Side-chain replacements in an antibody Fv against Csm2

The site poses a problem of mixed chemistry. On a largely helical surface, exposed hydrophobic side chains lie among lysines and acidic residues, so a binder has to cover nonpolar surface without burying charges that lack a partner. The target is the CRISPR system Cms protein Csm2 from Epsilonproteobacteria, and the binder is an antibody Fv. All structures and binding effects here, however plausible, are computed and not measured.

Target sequence: MIVLNLKEDKELLNETAKEWAEKIKRTKKTQVRNFYDKVLELEEKIKKEDFDDVLPFIKMLNSKVAYAVNRRVASREFQEMIESCIKQIDTKEKFNTFKLFFEAVIGFYKGE

Starting Fv: VH: EVKLQESGPSLVKPSQTLSLTCSVTGDSITRRSWSWIRQFPGNRLEYMGFVRSSGKTFYNPSLKSRISITRDTSKNQYYLDLNSVTTEDTAVYYCANRWLEYWGQGTTVTVSS VL: DIELTQSPATLSVTPGNSVSISCRASQSVDYKFFGALLFWYQQKSHESPRLLIKYVSELESGIPSRFSGSGSGTDFTLSINSVETEDLAVYFCQQGLKPPSTFGGGTKLEIK

Predicted complex (target, then binder):
């Protein structure tokens, strides 16, 4: 279970991210990076707008990952990772923690 | 589970202010953005505006300066005030969260002499 | 404002048959490479609207799988496979991209 709180999971950006990088190894690296690019776009939107205005765009990531799984270019483990994180994101701080976690997962990622 | 319930008068005279209350249970109103929507005779829906968790508001330009959305966090309620009403403001009024996932039951307001 | 035009205004269908409802936007409701903020609602007589489909094609929890959504840009479709008598309602599309949020004029589904 992913907990987007560095005080509750001090290993979030280390061992937890390593474990998830292994879990999602069947999702191609280009797909993982494409989703991270979407996260970066949302980060820029959050800087310019109130968080409440951006929330549905953050939740669109659930629809995008479901589509990628249906197209068989992403694994169900990747969908689980994305959906588990998105349901916790109700503040800008939780979004920032999600971005850091996702970045750490990419850093440990060794799939294709 | 989030639940919303509208309350207020069912009859308002022209030129007066329509004032409605939305009572929210199952969540704190400071955690979300909350909206008012109305539905005219003939089914047309209009998004009237919303108040953010920060307290900042957005109002539909079609309502100009007639609309005000406020809240009382101690009562977990938020409010609609619509000034200078006419018969064209006769509608069913709904409260909902900003992204329209949770809706109240609606309250019918008739503007008539 | 983004205008949404629904067609047809009224449908009459025998239970078991399938129907499609069109929603056309006056300008694109896509957000960059994320997809469209396009939603569908069902409203039964004397009830408030109920969210059916979010982000074009993602079914809301508890919605029967006979409902589906598709489309992109300016053209969107709600489909109901094997209509049931309980599906008697007015159906609305809604865009959430540009304030003020706007709704289609509704499509009344009647059961023969």
């Amino acid at each position: 279970m992913i907990v987007l709180n560095l005080k509750e999971d001090k290993e979030l950006l280390n061992e937890t991210a390593k474990e998830w990088a292994e879990k999602i190894k069947r999702t191609k690296k280009t797909q993982v990076r494409n989703f991270y690019d979407k996260v970066l776009e949302l980060e820029e939107k959050i800087k310019k707008e109130d968080f409440d205005d951006v929330l549905p765009f953050i939740k669109m990531l659930n629809s995008k990952v479901a589509y990628a799984v249906n197209r068989r270019v992403a694994s169900r483990e990747f969908q689980e990772m994305i959906e588990s994180c998105i349901k916790q994101i109700d503040t800008k701080e939780k979004f920032n923690t999600f971005k850091l976690f996702f970045e750490a997962v990419i850093g440990f990622y060794k799939g294709e | 589970e989030v639940k919303l319930q509208e309350s207020g008068p069912s009859l308002v005279k022209p030129s007066q202010t329509l004032s409605l209350t939305c009572s929210v249970t199952g969540d704190s109103i400071t955690r979300r953005s909350w909206s008012w929507i109305r539905q005219f005779p003939g089914n047309r829906l209009e998004y009237m505006g919303f108040v953010r968790s920060s307290g900042k508001t957005f109002y539909n330009p079609s309502l100009k300066s007639r609309i005000s959305i406020t809240r009382d966090t101690s009562k977990n309620q938020y409010y609609l005030d619509l000034n200078s009403v006419t018969t064209e403001d006769t509608a069913v009024y709904y409260c909902a969260n900003r992204w329209l996932e949770y809706w109240g039951q609606g309250t019918t307001v008739t503007v008539s002499s | 404002d983004i205008e949404l035009t629904q067609s047809p205004a009224t449908l009459s269908v025998t239970p078991g048959n399938s129907v499609s409802i069109s929603c056309r936007a006056s300008q694109s409701v896509d957000y960059k490479f994320f997809g469209a903020l396009l939603f569908w609602y069902q409203q039964k007589s004397h009830e408030s609207p109920r969210l059916l489909i979010k982000y074009v094609s993602e079914l809301e929890s508890g919605i029967p799988s006979r409902f589906s959504g598709s489309g992109s840009g300016t053209d969107f479709t709600l489909s109901i496979n094997s209509v049931e008598t309980e599906d008697l309602a007015v159906y609305f599309c809604q865009q959430g991209l540009k304030p003020p949020s706007t709704f289609g004029g509704g499509t009344k589904l009647e059961i023969k």

Numbering runs sequentially along each chain and follows no antibody scheme. Binder residues are marked HC (heavy chain) or LC (light chain), and unmarked residues belong to the target. Each step modifies the template, meaning the best design so far. In the starting model, HC loops meet Asp50, Asp52 and Asp53, while LC loops cover the helical surface from Asp37 to Lys45 and from Pro56 to Ser63.

Step 1 changes HC arginine 31 to glutamine, in CDR-H1, and LC phenylalanine 34 to isoleucine, in CDR-L1. Applied to the template, the pair is predicted to favor binding. HC Arg31 forms a salt bridge with Asp90, whereas the glutamine has no lasting contact. LC Ile34 keeps the phenylalanine's packing against Lys38, Glu41 and Leu42 but no longer reaches Met60 or Leu61. Next door, LC Phe33 gains a backbone hydrogen bond to Lys38 and packing against Glu41. The smaller side chain may let the loop settle closer, though neither replacement is tested alone. Both enter the template.

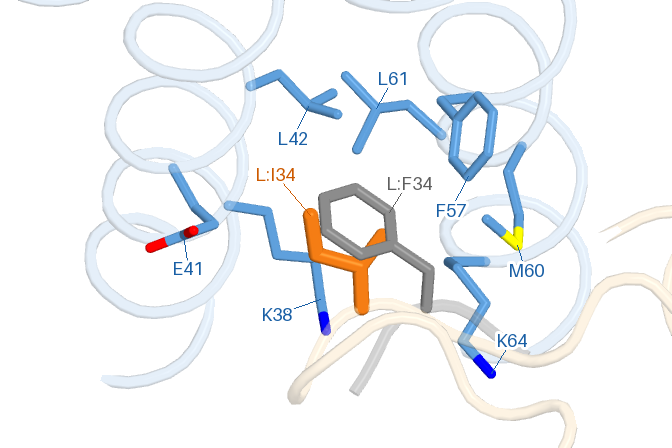
LC phenylalanine 34 to isoleucine, with the old side chain in gray, the new one in orange, and target residues including Lys38, Glu41, Leu42 and Met60 in blue. Dashes in these pictures mark polar contacts in a single prediction; only those that persist from model to model count as bonds in the text.

Step 2 changes LC glutamate 58 to aspartate, in CDR-L2. Against the target, the variant is computed to perform on par with the template. Both acids touch Ser63 and hydrogen bond to it, so this contact seems to tolerate a side chain shorter by one methylene. The template keeps glutamate.

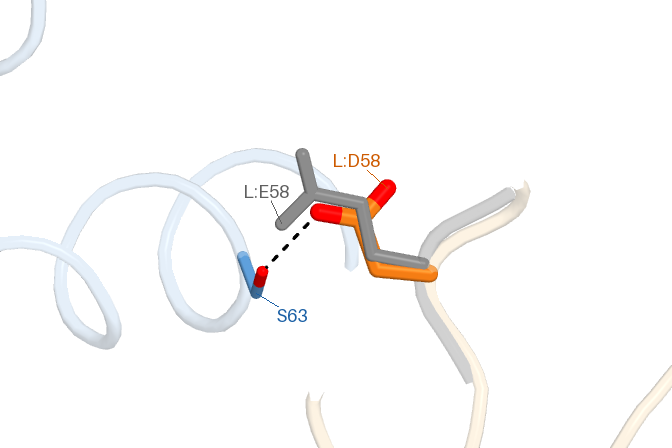
LC glutamate 58 to aspartate, beside Ser63.

Step 3 changes LC tyrosine 31 to phenylalanine, in CDR-L1, and LC valine 56 to alanine, in CDR-L2. As a result, much predicted affinity is lost. The new ring still lies against Lys45 and Phe57 and adds Leu42, while LC position 56 has no steady target contact in either form. Nearby, the LC Phe33 hydrogen bond to Lys38 disappears, LC Ile34 trades Glu41 for Met60, and LC Tyr55 leaves Ser63. These small shifts hardly explain so large a drop. The hydroxyl may matter, or the valine may support its loop from behind. Neither replacement is kept.

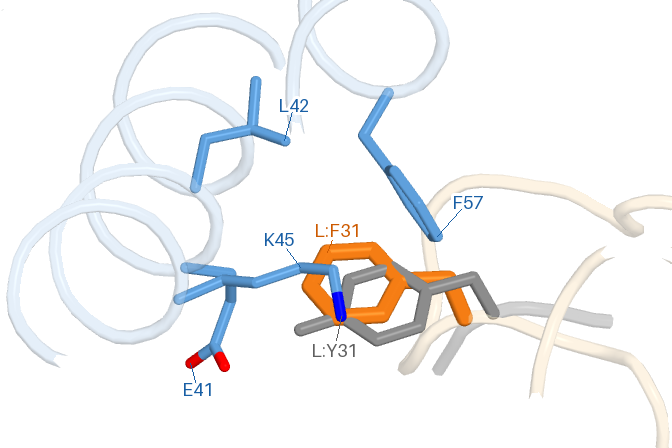
LC tyrosine 31 to phenylalanine, with Glu41, Leu42, Lys45 and Phe57.

Step 4 changes LC leucine 37 to isoleucine, in CDR-L1. The model says this leaves the interface about as strong as before. Either isomer covers Phe57 and Met60, as suits an aliphatic side chain on a hydrophobic patch. LC Ile34 picks up Met60 and LC Phe33 again loses its hydrogen bond to Lys38, so that bond alone is unlikely to account for step 3. Leucine stays.

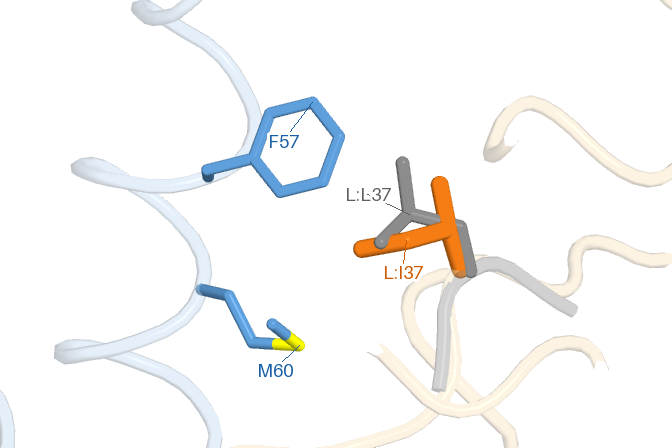
LC leucine 37 to isoleucine, against Phe57 and Met60.

Step 5 changes HC arginine 52 to leucine, in CDR-H2. Applied to the template, this strongly disfavors binding in the prediction. The arginine lies against Asp53 and forms a salt bridge with it, while the leucine variant cannot be placed reliably on the target. Leucine offers neither charge nor a hydrogen bond donor, which probably leaves this acidic cluster poorly compensated. The template is unchanged.

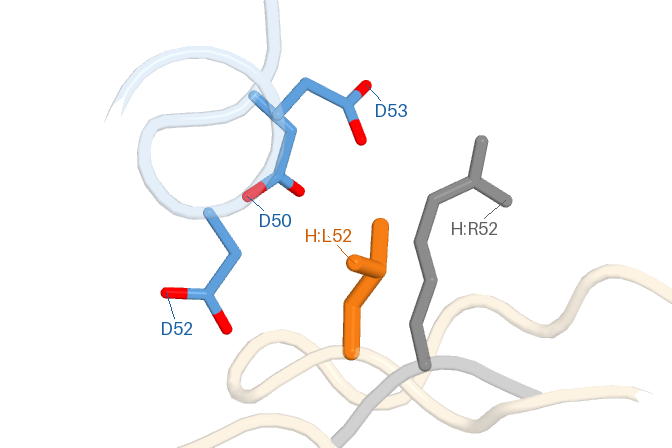
HC arginine 52 to leucine, near Asp50, Asp52 and Asp53.

Step 6 changes LC alanine 36 to glutamate, in CDR-L1. The variant is predicted to perform far worse than the template. The alanine only grazes Met60, and with glutamate no dependable binding geometry emerges. A larger, charged group may be hard to accommodate beside the methionine, or may disturb the loop itself. Alanine stays.

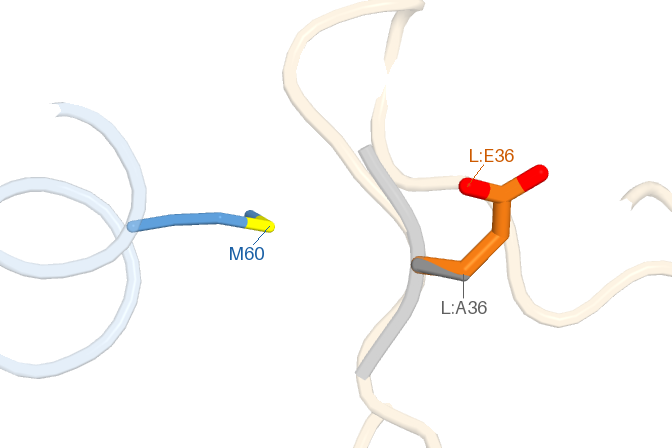
LC alanine 36 to glutamate near Met60, with the variant overlaid on the template's pose.

Step 7 changes LC phenylalanine 33 to aspartate, in CDR-L1, and LC serine 57 to isoleucine, in CDR-L2. Overall, computed affinity is neither gained nor lost. The phenylalanine packs against Asp37, Lys38 and Glu41. The aspartate gives that up for a salt bridge with Lys38 and a backbone hydrogen bond to Lys64, but brings its charge close to the like charge of Glu41. LC Ile34 also shifts from Glu41 to Met60. Meanwhile, LC Ile57 reaches Tyr67, where the serine has no steady contact. Opposing effects could be cancelling, and the pair is not adopted.

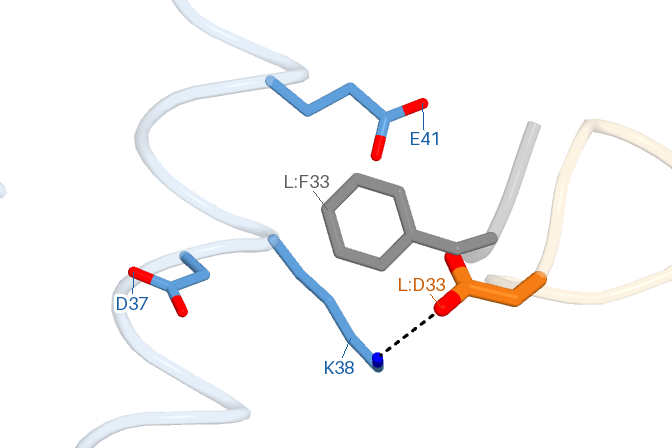
LC phenylalanine 33 to aspartate, with Asp37, Lys38 and Glu41.

Step 8 changes LC serine 57 to isoleucine alone. The model says this strengthens the interface. The isoleucine again packs against Tyr67, plausibly extending the buried nonpolar surface onto the aromatic ring. By comparison, LC Asp33 in step 7 appears to cost about as much as this contact provides, despite its salt bridge. LC Ile57 joins the template.

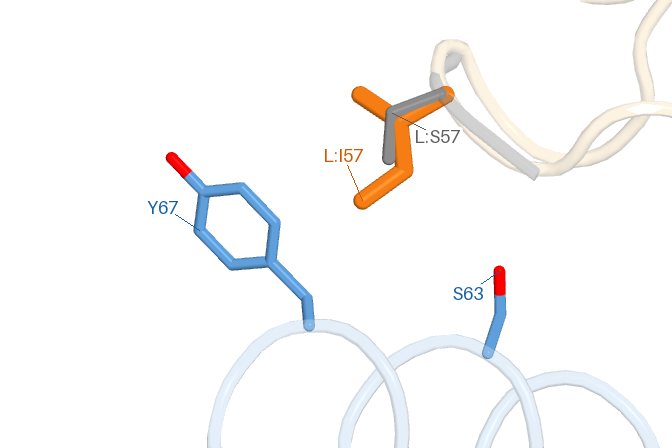
LC serine 57 to isoleucine, with Ser63 and Tyr67.

Step 9 changes HC serine 54 to asparagine, in CDR-H2, and LC tyrosine 55 to tryptophan, in CDR-L2. Together they are predicted to disfavor binding heavily. HC position 54 only brushes the acidic cluster with either side chain. LC Tyr55 hydrogen bonds to the backbone of Pro56 and packs against Pro56, Lys59, Met60 and Ser63; tryptophan keeps most of this packing but loses the bond and Ser63. HC Ser53 also loses its hydrogen bonds to Asp52, while new ones join the HC Ser33 backbone to Asp52 and LC Tyr31 to Glu41. The missing tyrosine hydroxyl is a reasonable suspect, but the asparagine may contribute. Both are dropped.

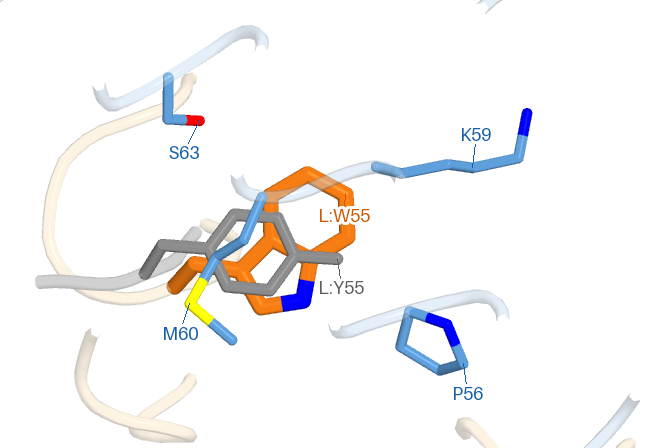
LC tyrosine 55 to tryptophan, with Pro56, Lys59, Met60 and Ser63.

Step 10 changes LC leucine 37 to proline. Against the target, the variant is modelled to perform far worse than the template. Leucine now covers Pro56 as well as Phe57 and Met60, and proline retains only the latter pair. CDR-L2 contacts change too: LC Ile57 moves from Tyr67 to Ser63, which LC Tyr55 and LC Glu58 no longer pack against. Since isoleucine is tolerated here, proline's short reach or constrained backbone is the likely problem. Leucine remains.

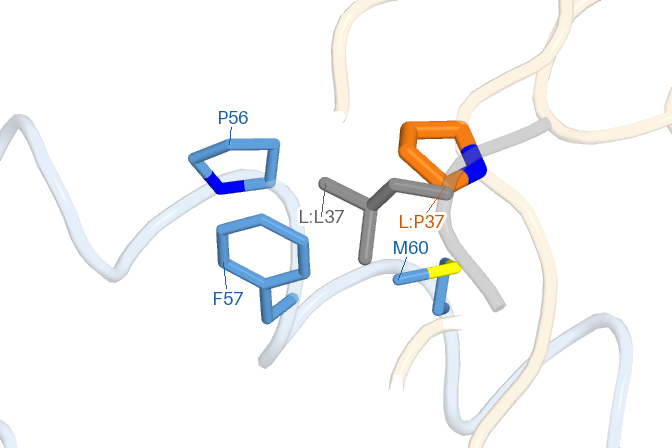
LC leucine 37 to proline, against Pro56, Phe57 and Met60.

Step 11 changes HC arginine 52 to tyrosine and LC valine 56 to alanine. As a result, predicted affinity falls sharply. In the current template the arginine forms salt bridges with Asp50 and Asp53, and the variant yields no trustworthy complex. Removing a positive charge here echoes step 5, but LC Ala56 is also present in step 3, so either replacement could be responsible. Neither is carried forward.

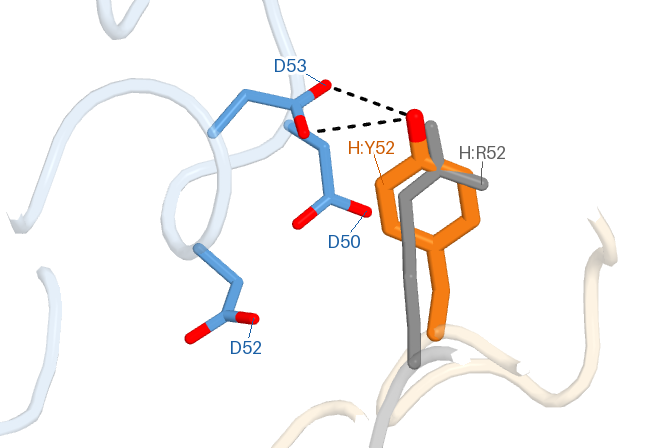
HC arginine 52 to tyrosine, near Asp50, Asp52 and Asp53.

Step 12 changes LC alanine 36 to valine and LC leucine 37 to lysine. The model says the pair greatly weakens the interface. The original residues sit over Met60, with the leucine also covering Pro56 and Phe57, and the variant's placement is too uncertain to assign contacts. Lysine would put a charge on this hydrophobic patch and valine may crowd the loop, but their effects cannot be separated. The template stands.

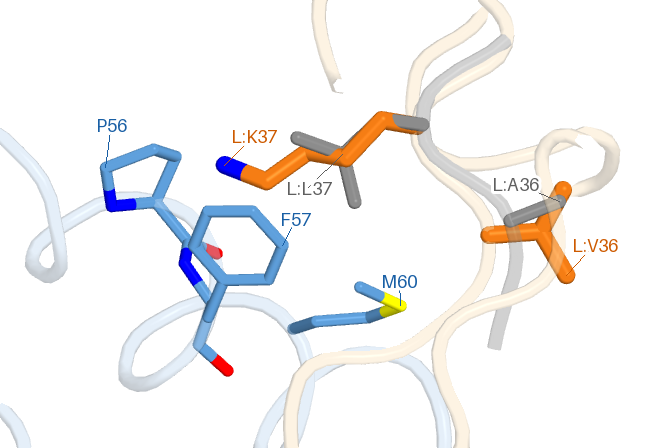
LC alanine 36 to valine and LC leucine 37 to lysine near Pro56, Phe57 and Met60, with the variant overlaid on the template's pose.

Step 13 changes HC arginine 98 to glycine, in CDR-H3, and LC tyrosine 55 to isoleucine. Applied to the template, they are expected to disfavor binding severely. No credible arrangement of the complex is found. Glycine cannot reproduce the arginine's salt bridge with Asp53, and isoleucine lacks both the tyrosine's broad ring and its hydroxyl for the Pro56 backbone. Either loss might suffice, and both original residues stay.

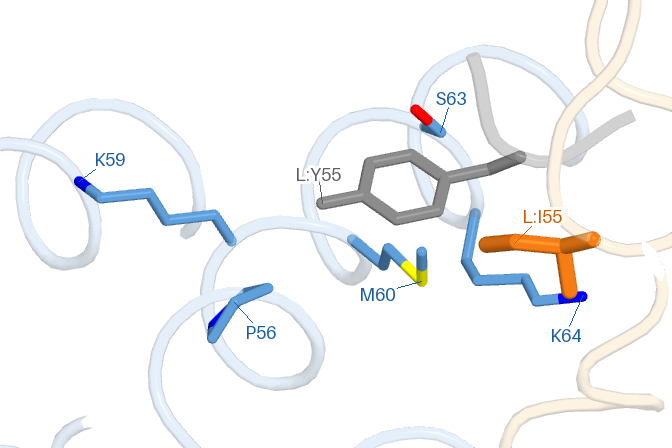
LC tyrosine 55 to isoleucine, with Pro56, Lys59, Met60, Ser63 and Lys64.

Step 14 changes LC lysine 32 to asparagine and LC phenylalanine 33 to asparagine, both in CDR-L1. The variant's predicted performance is far below the template's. The lysine's salt bridge with Glu41 disappears, as does the phenylalanine's packing against Asp37, Lys38 and Glu41, and the short amides make only glancing contact. LC Ile34 also leaves Glu41, and HC Ser53 loses its hydrogen bonds to Asp52. The loop seems to lose its hold on this helix when charge and bulk go together. Neither replacement is kept.

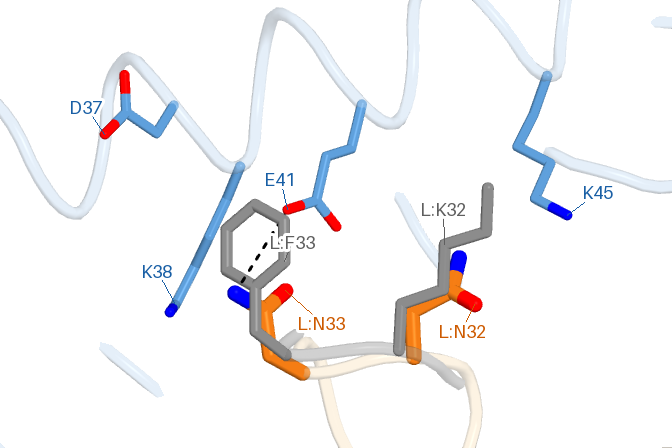
LC lysine 32 to asparagine and LC phenylalanine 33 to asparagine, with Asp37, Lys38, Glu41 and Lys45.

Step 15 changes HC arginine 52 to tyrosine and LC proline 99 to lysine, in CDR-L3. As a result, predicted affinity is gained. The arginine's salt bridges give way to a ring that packs against Asp50, Asp52 and Asp53 and hydrogen bonds to Asp53. LC Lys99 forms a salt bridge with Asp53, where the proline has no steady contact. Elsewhere, LC Tyr31 gains a hydrogen bond to Glu41 and LC Ile34 reaches Phe57, while LC Tyr55 leaves Ser63 and LC Glu58 loses its hydrogen bond there. The lysine may supply the charge missing in steps 5 and 11, although step 11 also carries LC Ala56 and the lysine is never tested alone. Both replacements are adopted.

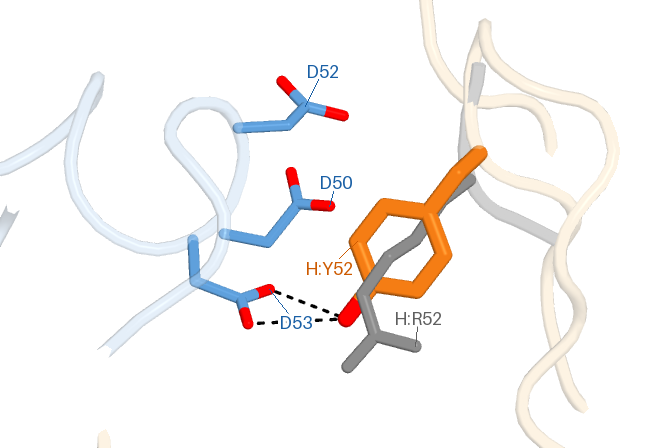
HC arginine 52 to tyrosine, with Asp50, Asp52 and Asp53.

This design is the best overall, with a confidently modelled interface and far better predicted binding than the starting Fv. It carries HC Gln31, HC Tyr52, LC Ile34, LC Ile57 and LC Lys99.

Final Fv: VH: EVKLQESGPSLVKPSQTLSLTCSVTGDSITQRSWSWIRQFPGNRLEYMGFVYSSGKTFYNPSLKSRISITRDTSKNQYYLDLNSVTTEDTAVYYCANRWLEYWGQGTTVTVSS VL: DIELTQSPATLSVTPGNSVSISCRASQSVDYKFIGALLFWYQQKSHESPRLLIKYVIELESGIPSRFSGSGSGTDFTLSINSVETEDLAVYFCQQGLKKPSTFGGGTKLEIK

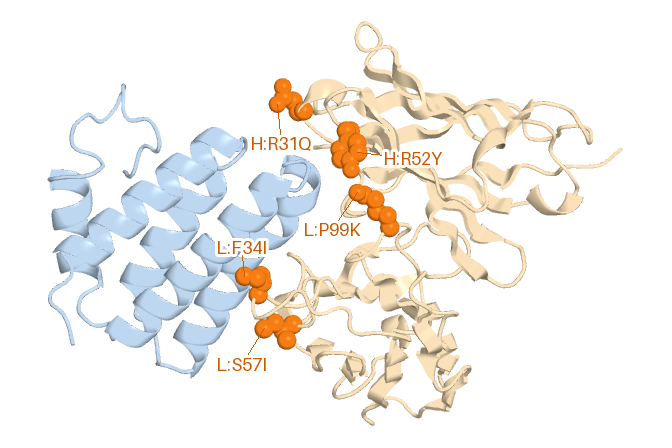
The whole final complex, with the target in pale blue, the binder in pale orange and side chains that differ from the start as orange spheres.

At the acidic cluster, the predictions favor positive charge and hydrogen bond donors. HC Arg98 and LC Lys99 pair with Asp53, HC Tyr52 lies across the cluster, and HC Ser33 bonds to Asp52. The charge can apparently come from either chain, but removing it without compensation fares badly. The salt bridge to Asp90 is dispensable.

Over Pro56, Phe57 and Met60, the predictions favor nonpolar cover: leucine or isoleucine at LC 37 and a small alanine at LC 36, supported by HC Trp99 and LC Leu97. They also favor tyrosine at LC 55, bonded to the Pro56 backbone, and isoleucine at LC 57 against Tyr67. Either acid serves at LC 58. Along the helix from Asp37 to Lys45, the preferred set is LC Tyr31, LC Lys32, LC Phe33 and LC Ile34, which combines packing with a positive partner for Glu41.

The modelled results argue against charge at LC 36 or LC 37, proline at LC 37, and short polar side chains at LC 32 and LC 33. Replacing LC Tyr31, LC Tyr55, LC Val56 or HC Arg98 also looks risky, though the evidence for each comes only from paired replacements.